The binder covers a surface of the VapC45 PIN-like domain-containing protein formed by the start of the chain, the end of an early helix, and a helix and loop near the C-terminus. Of the binder's three helices, the second and third face the target. The effects described here come from computed structures and outcomes, and remain predictions that no measurement has checked.

Target sequence: MSSAQDLRLFLDRSSNSKRLAQALRDMGTDVVTIGERYGVKPAETVKDVRWLSEASSEGRICVGADSSILKNELEIAAVLESSARYLLYPNNNLSARQQIERFQGLLPEMLPLIDRPGPWAYKMTPDGLLEVPEAVLRKRLEDRKRRRE

Starting binder: SEAERLVEELAAVFVRLRDLVKAEVRRRSRDPEEREQDLRRVDLFAGIFIRSLKRQVRRRRADSPEIRRIFAELLAQFAANLLRILEAVRRR

Predicted complex (target, then binder):
């Protein structure tokens, strides 16, 4: 049976807060933020493919906001290519306290995902985890490619 | 109400498990700082799982067959998290 100690998390730029990271560590979760991984200034410019692939190879589930990581074709492609596993806040408007409360309230639904291989994404809604199916991600990628062309 | 009484009865099981594990942590843990951290973590998990239990049960009719499944699954997850804390205490 999986526990919070089996979660290994990577907090992307949209969730890169010390308060959130500490609250998750207080549960026993292994947490790395993008700022801790690369340094505060380099974290601002490290390419998505690099940090997504490194987090995935370390067995980490990424945490971020839907509006930030699935915004354009390069980000979506990087998630799919890296087989990234993502937990997404619905937007960038939640305070750190709200992010903590949302994550903690959904912990029981996250535990079954610890061993599920990527790529996948789930939105952290007030009512539960809502899957963003891989087919939807691939369609978003194709739609954005067509718009660019 | 019947539904609210059911929710409180189910939550009481989590509270009793919380208290049993806290007593075991106090008995076995030797380092005061690690002991306090472990006790806080037990309380944190109890809060998390009790809130989840209440949310999921309150969405349902009191006679829903899903309530037993939800309770059993949440209790198993809660127990697994607490056992990992006790395992860590034993290793120290």

## Variant 1: positions 4 and 21

With E4->A/V21->A, predicted binding is improved. Both positions lie in the binder's first helix and make no lasting contact with the target, before or after. Binder R59 loses its salt bridge and packing with target D127, so the contacts do not explain the gain. This variant becomes the current lead.

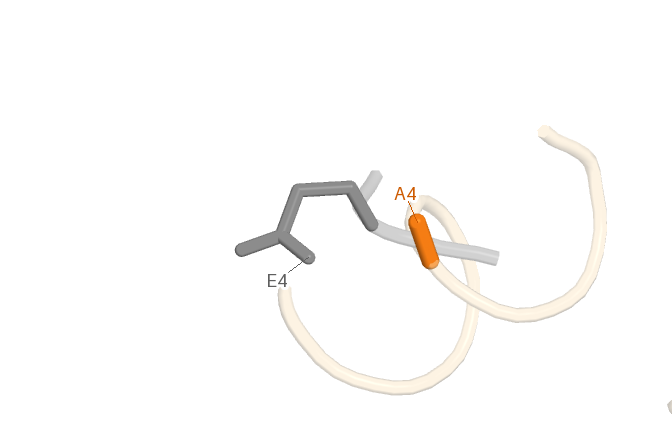
E4->A, with no target residue close enough to draw; in the close-ups, old side chains are gray, new ones orange and target residues blue. Here and below, any dashes link polar atoms that lie close in one sampled model; a bond that most other predictions lack is treated as absent in the text.

## Variant 2: positions 48, 55, 74 and 76

I48->V/R55->N/L74->I/A76->G is expected to be a much weaker binder, and no reliable complex emerges. In the current lead, binder I48 lies against target Q104, L107 and P108, and L74 also meets P108. Binder R55 forms a salt bridge with target E109 and a hydrogen bond to the D127 backbone. Reshaped packing, lost charge and a helix-loosening glycine could all contribute.

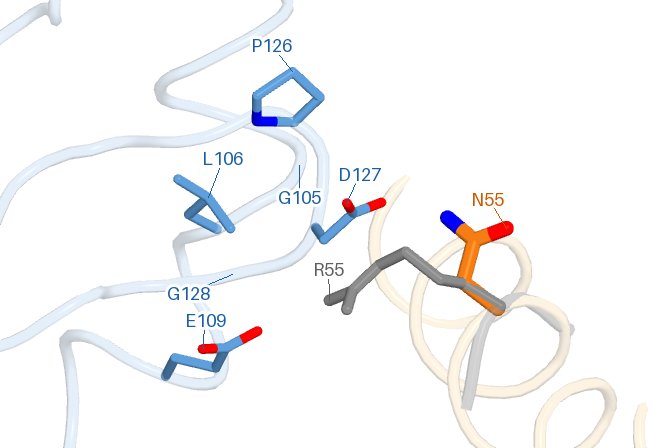
R55->N, overlaid on the earlier pose beside target G105, E109 and D127.

## Variant 3: positions 49 and 84

F49->D/R84->L is predicted to be highly damaging, leaving no dependable pose. Binder F49 normally covers target P108, a nonpolar ring poorly suited to a charged aspartate. Leucine, in turn, cannot reproduce the hydrogen bond to target S3 or the salt bridge to D6 made by binder R84.

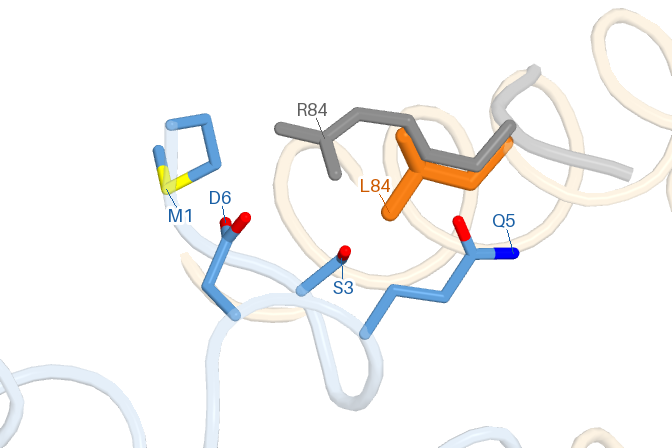
R84->L, overlaid on the earlier pose near target S3, Q5 and D6.

## Variant 4: positions 41, 73, 77 and 85

Predicted binding is sharply reduced by R41->K/E73->G/Q77->A/I85->V. Binder R41 hydrogen-bonds to the backbone of target D26 and rests on M27, whereas lysine only grazes D26. Alanine gives up Q77's hydrogen bond to the target P108 backbone and most of its packing. Since E73 and I85 make only marginal contact, the lost hydrogen bonds are the likelier causes.

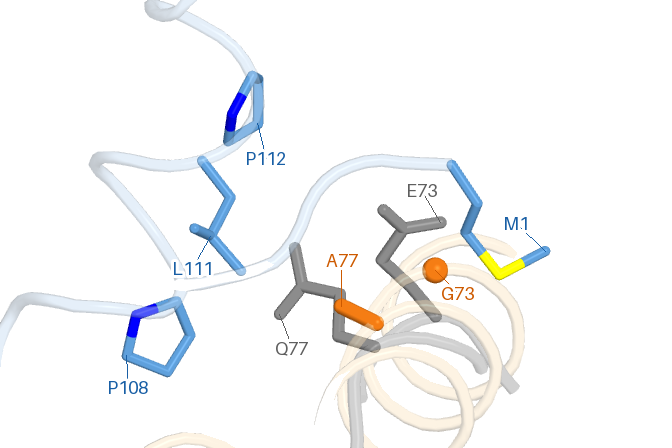
Q77->A and E73->G, with target M1, P108, L111 and P112.

## Variant 5: position 41

R41->N is predicted to bind far more weakly, and the binder finds no convincing placement. This single mutation isolates the importance of binder R41. Asparagine can donate hydrogen bonds, but is probably too short to reach the backbone of target D26 at the end of its helix.

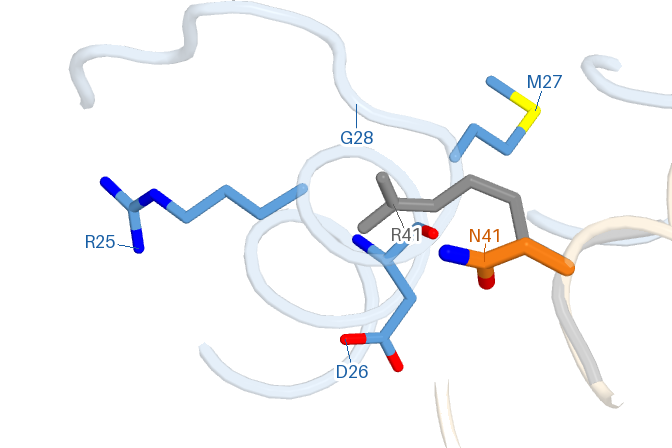
R41->N, overlaid on the earlier pose next to target D26 and M27.

## Variant 6: positions 41, 44, 45 and 59

R41->N/L44->I/F45->R/R59->K is expected to be a far weaker binder, again without a trustworthy pose. Binder L44 touches target M27, and F45 sits among A4, M27 and L107, a nonpolar patch unlikely to welcome arginine. Because R41->N causes a large predicted loss alone, the other mutations cannot be judged here.

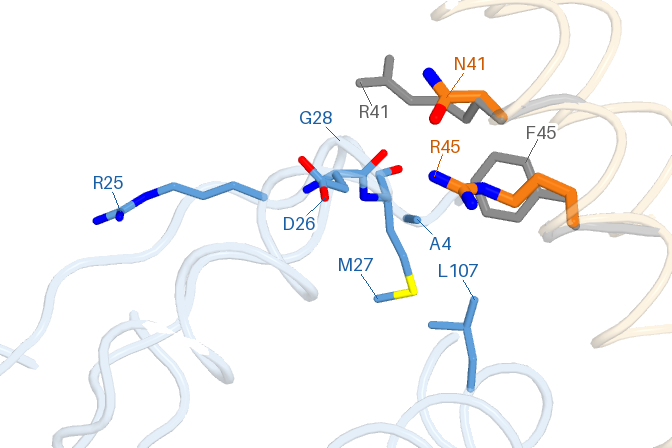
F45->R and R41->N, overlaid on the earlier pose with target A4, D26, M27 and L107.

## Variant 7: position 77

Q77->R is predicted to bind more weakly. The binder's arginine keeps contact with target L111 and reaches M1 and P112, but loses both the packing against P108 and the hydrogen bond to its backbone. Glutamine seems to have the appropriate length for that bond, and the new contacts apparently do not compensate.

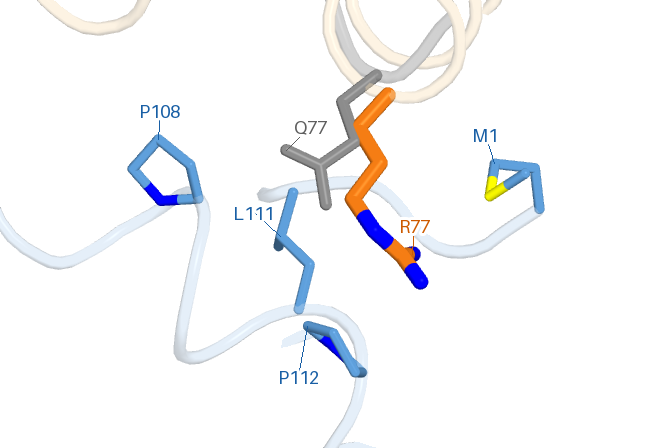
Q77->R among target M1, P108, L111 and P112.

## Variant 8: positions 41 and 45

R41->K/F45->V is predicted to be severely damaging, and no binding arrangement is modelled with confidence. Lysine retains the charge of binder R41 but lacks its broad hydrogen-bonding group for the target D26 backbone. Valine is nonpolar, yet probably too small to span target A4, M27 and L107 as phenylalanine does.

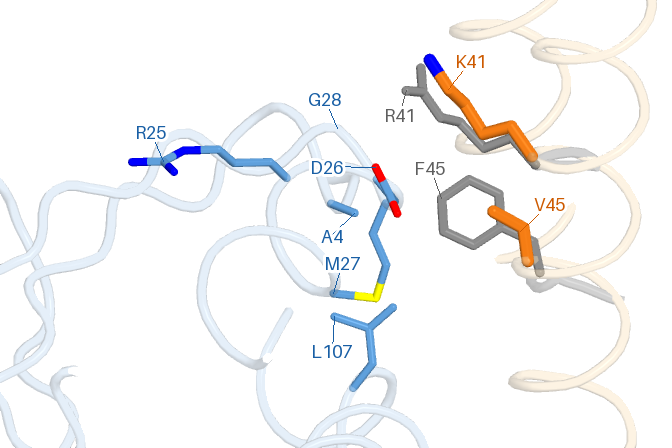
R41->K and F45->V, overlaid on the earlier pose near target A4, D26, M27 and L107.

## Variant 9: position 84

R84->D is predicted to be advantageous. The binder's aspartate keeps the hydrogen bond to target S3 and the packing against Q5, and adds a hydrogen bond to Q5. The salt bridge with target D6 disappears, as does binder R41's contact with M27. A short, negative hydrogen-bond acceptor plausibly suits the start of this target helix, where backbone amides lack partners. The variant becomes the current lead.

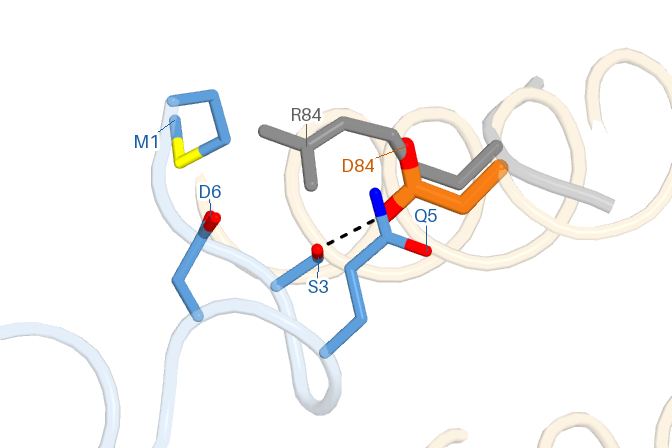
R84->D beside target S3, Q5 and D6.

## Variant 10: positions 41, 44, 55 and 80

For R41->T/L44->I/R55->Q/A80->F, predicted binding is greatly reduced. Binder T41 makes no hydrogen bond to target D26, I44 leaves M27, and Q55 holds neither E109 nor D127. Phenylalanine at binder position 80 extends the contact from target M1 to S2 and S3, but any benefit appears outweighed by the losses along the second helix.

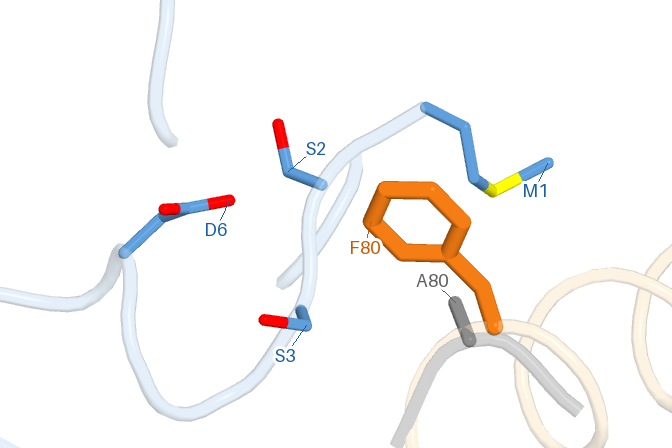
A80->F with target M1, S2, S3 and D6.

## Variant 11: positions 41 and 45

R41->P/F45->K is expected to be a much weaker binder and yields no credible complex. Proline cannot donate a hydrogen bond to target D26 and may distort the binder's second helix. Lysine would bring a charge into the nonpolar patch that binder F45 occupies.

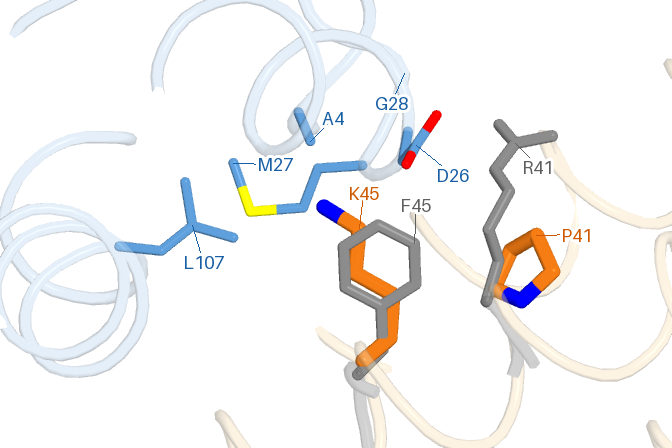
F45->K and R41->P, overlaid on the earlier pose near target A4, D26, M27 and L107.

## Variant 12: positions 48 and 80

I48->M/A80->P is predicted to bind far more weakly. The binder adopts a different pose, with M48 against target R85, D115, R116 and P117 instead of Q104, L107 and P108. Binder position 80 loses target M1. Proline may disrupt the third helix, although methionine's different shape could also matter.

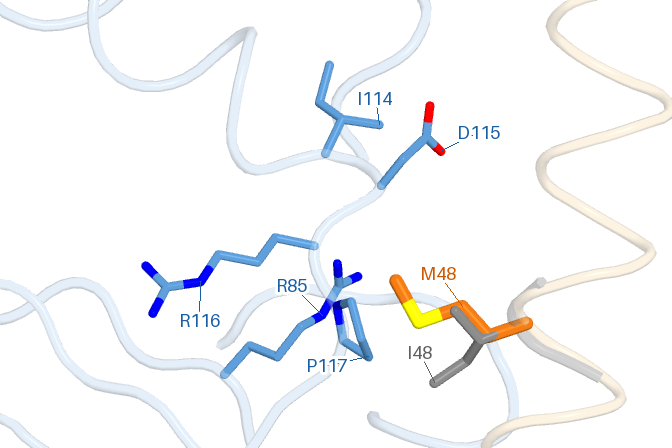
I48->M near target R85, D115, R116 and P117, with the earlier binder overlaid on the variant's pose.

## Variant 13: positions 44, 45, 76 and 80

Predicted binding is heavily reduced with L44->R/F45->Q/A76->Q/A80->V, and the pose becomes uncertain. Polar side chains replace the binder's L44 and F45, which cover target M27, while bulkier ones replace the alanines beside target M1. Lost nonpolar packing and crowding are both plausible explanations.

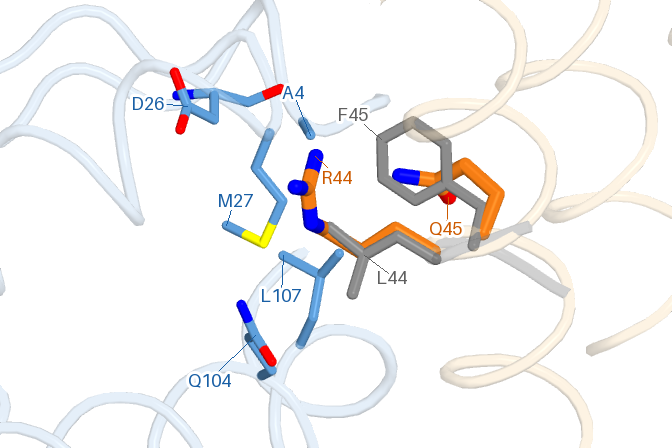
F45->Q and L44->R, overlaid on the earlier pose with target A4, M27, Q104 and L107.

## Variant 14: positions 10 and 84

L10->Q/D84->N is predicted to be strongly damaging. Binder N84 preserves the hydrogen bonds to target S3 and Q5, and position 10 has no lasting target contact. Binder R55 does lose its hydrogen bond to the target D127 backbone, but the contacts hardly explain so large an effect. The missing negative charge may matter, or glutamine may unsettle the binder's own fold.

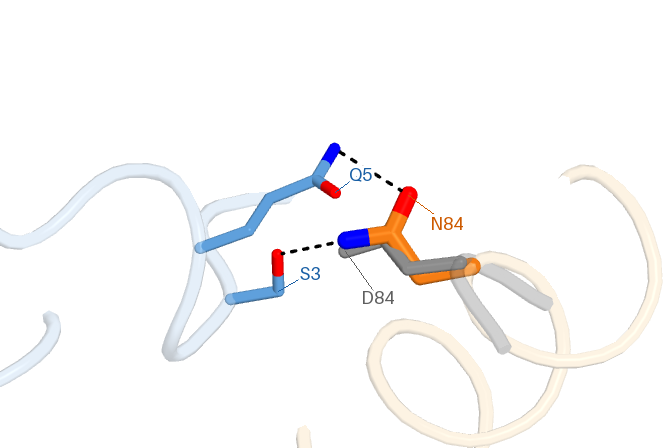
D84->N next to target S3 and Q5.

## Variant 15: positions 34, 36, 64 and 83

E34->L/E36->Q/S64->L/L83->R is expected to be a stronger binder. None of these binder positions holds a contact with the target, so the effect is presumably indirect. Binder L44 gains contact with target Q104, and R59 forms a salt bridge with E109. Binder R55 trades its hydrogen bond to target D127 for packing, while I48 loses L107. No single mutation can be credited, and all four pass into the current lead.

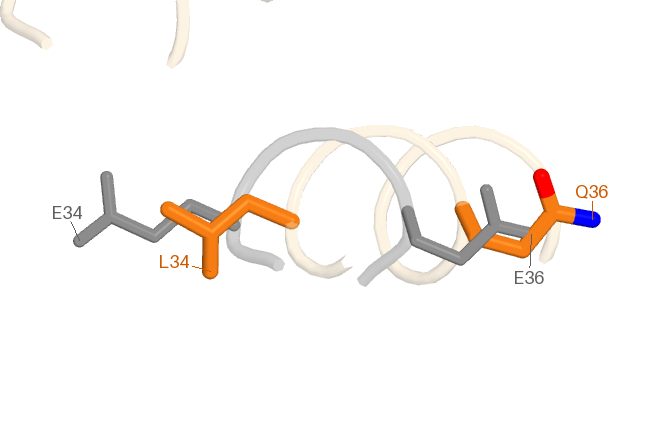
E34->L and E36->Q, with no target residue near enough to draw.

## Variant 16: positions 55 and 84

With R55->E/D84->Y, predicted binding is greatly reduced. Binder R55 hydrogen-bonds to the target G105 backbone, pairs with E109 and lies against D127. Glutamate merely brushes G105 and is probably repelled by the two acidic residues. Tyrosine at binder position 84 still touches target Q5 but loses the hydrogen bond to S3.

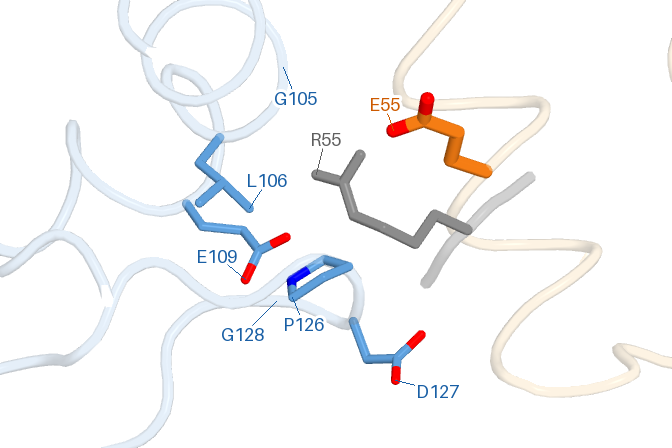
R55->E among target G105, E109 and D127.

## Variant 17: positions 49, 73, 76 and 77

F49->E/E73->W/A76->F/Q77->W is predicted to bind much more weakly, with no well-defined complex. Glutamate puts a charge where binder F49 covers target P108, and tryptophan replaces Q77, which hydrogen-bonds to that proline's backbone. The added aromatic rings may also crowd target M1, L111 and P112.

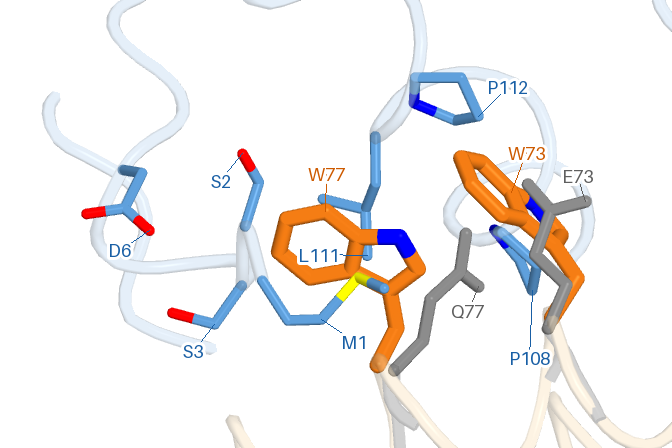
Q77->W and E73->W, overlaid on the earlier pose near target M1, P108, L111 and P112.

## What the target favors

The best design overall is variant 15, which carries E4->A/V21->A/E34->L/E36->Q/S64->L/L83->R/R84->D. It is predicted to bind much more tightly than the starting design, with a confidently modelled interface.

Final binder: SEAARLVEELAAVFVRLRDLAKAEVRRRSRDPELRQQDLRRVDLFAGIFIRSLKRQVRRRRADLPEIRRIFAELLAQFAANLRDILEAVRRR

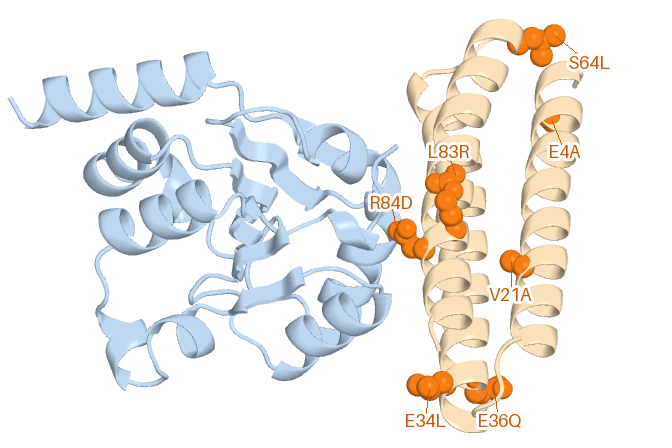
The final complex, with the target pale blue, the binder pale orange and side chains that differ from the start as orange spheres.

The predictions favor a nonpolar center, with binder F45 over target A4, M27 and L107, and binder I48, F49 and L74 around target P108. Binder L44 adjoins target Q104, and the small A76 and A80 accommodate M1. These preferences rest on contacts and combined mutations, so their individual weights are uncertain.

Around this center, the predictions favor polar side chains of particular reach. Single mutations support binder R41 for the target D26 backbone, Q77 for the P108 backbone, and D84 for S3 and Q5. Binder N81, never varied, hydrogen-bonds to the target A4 backbone, while R55 and R59 supply positive charge opposite E109 and D127. Changes away from the interface can also improve predicted binding. The predictions argue against shortening these arginines, placing charged or smaller residues in the nonpolar center, and putting proline or glycine into the contacting helices.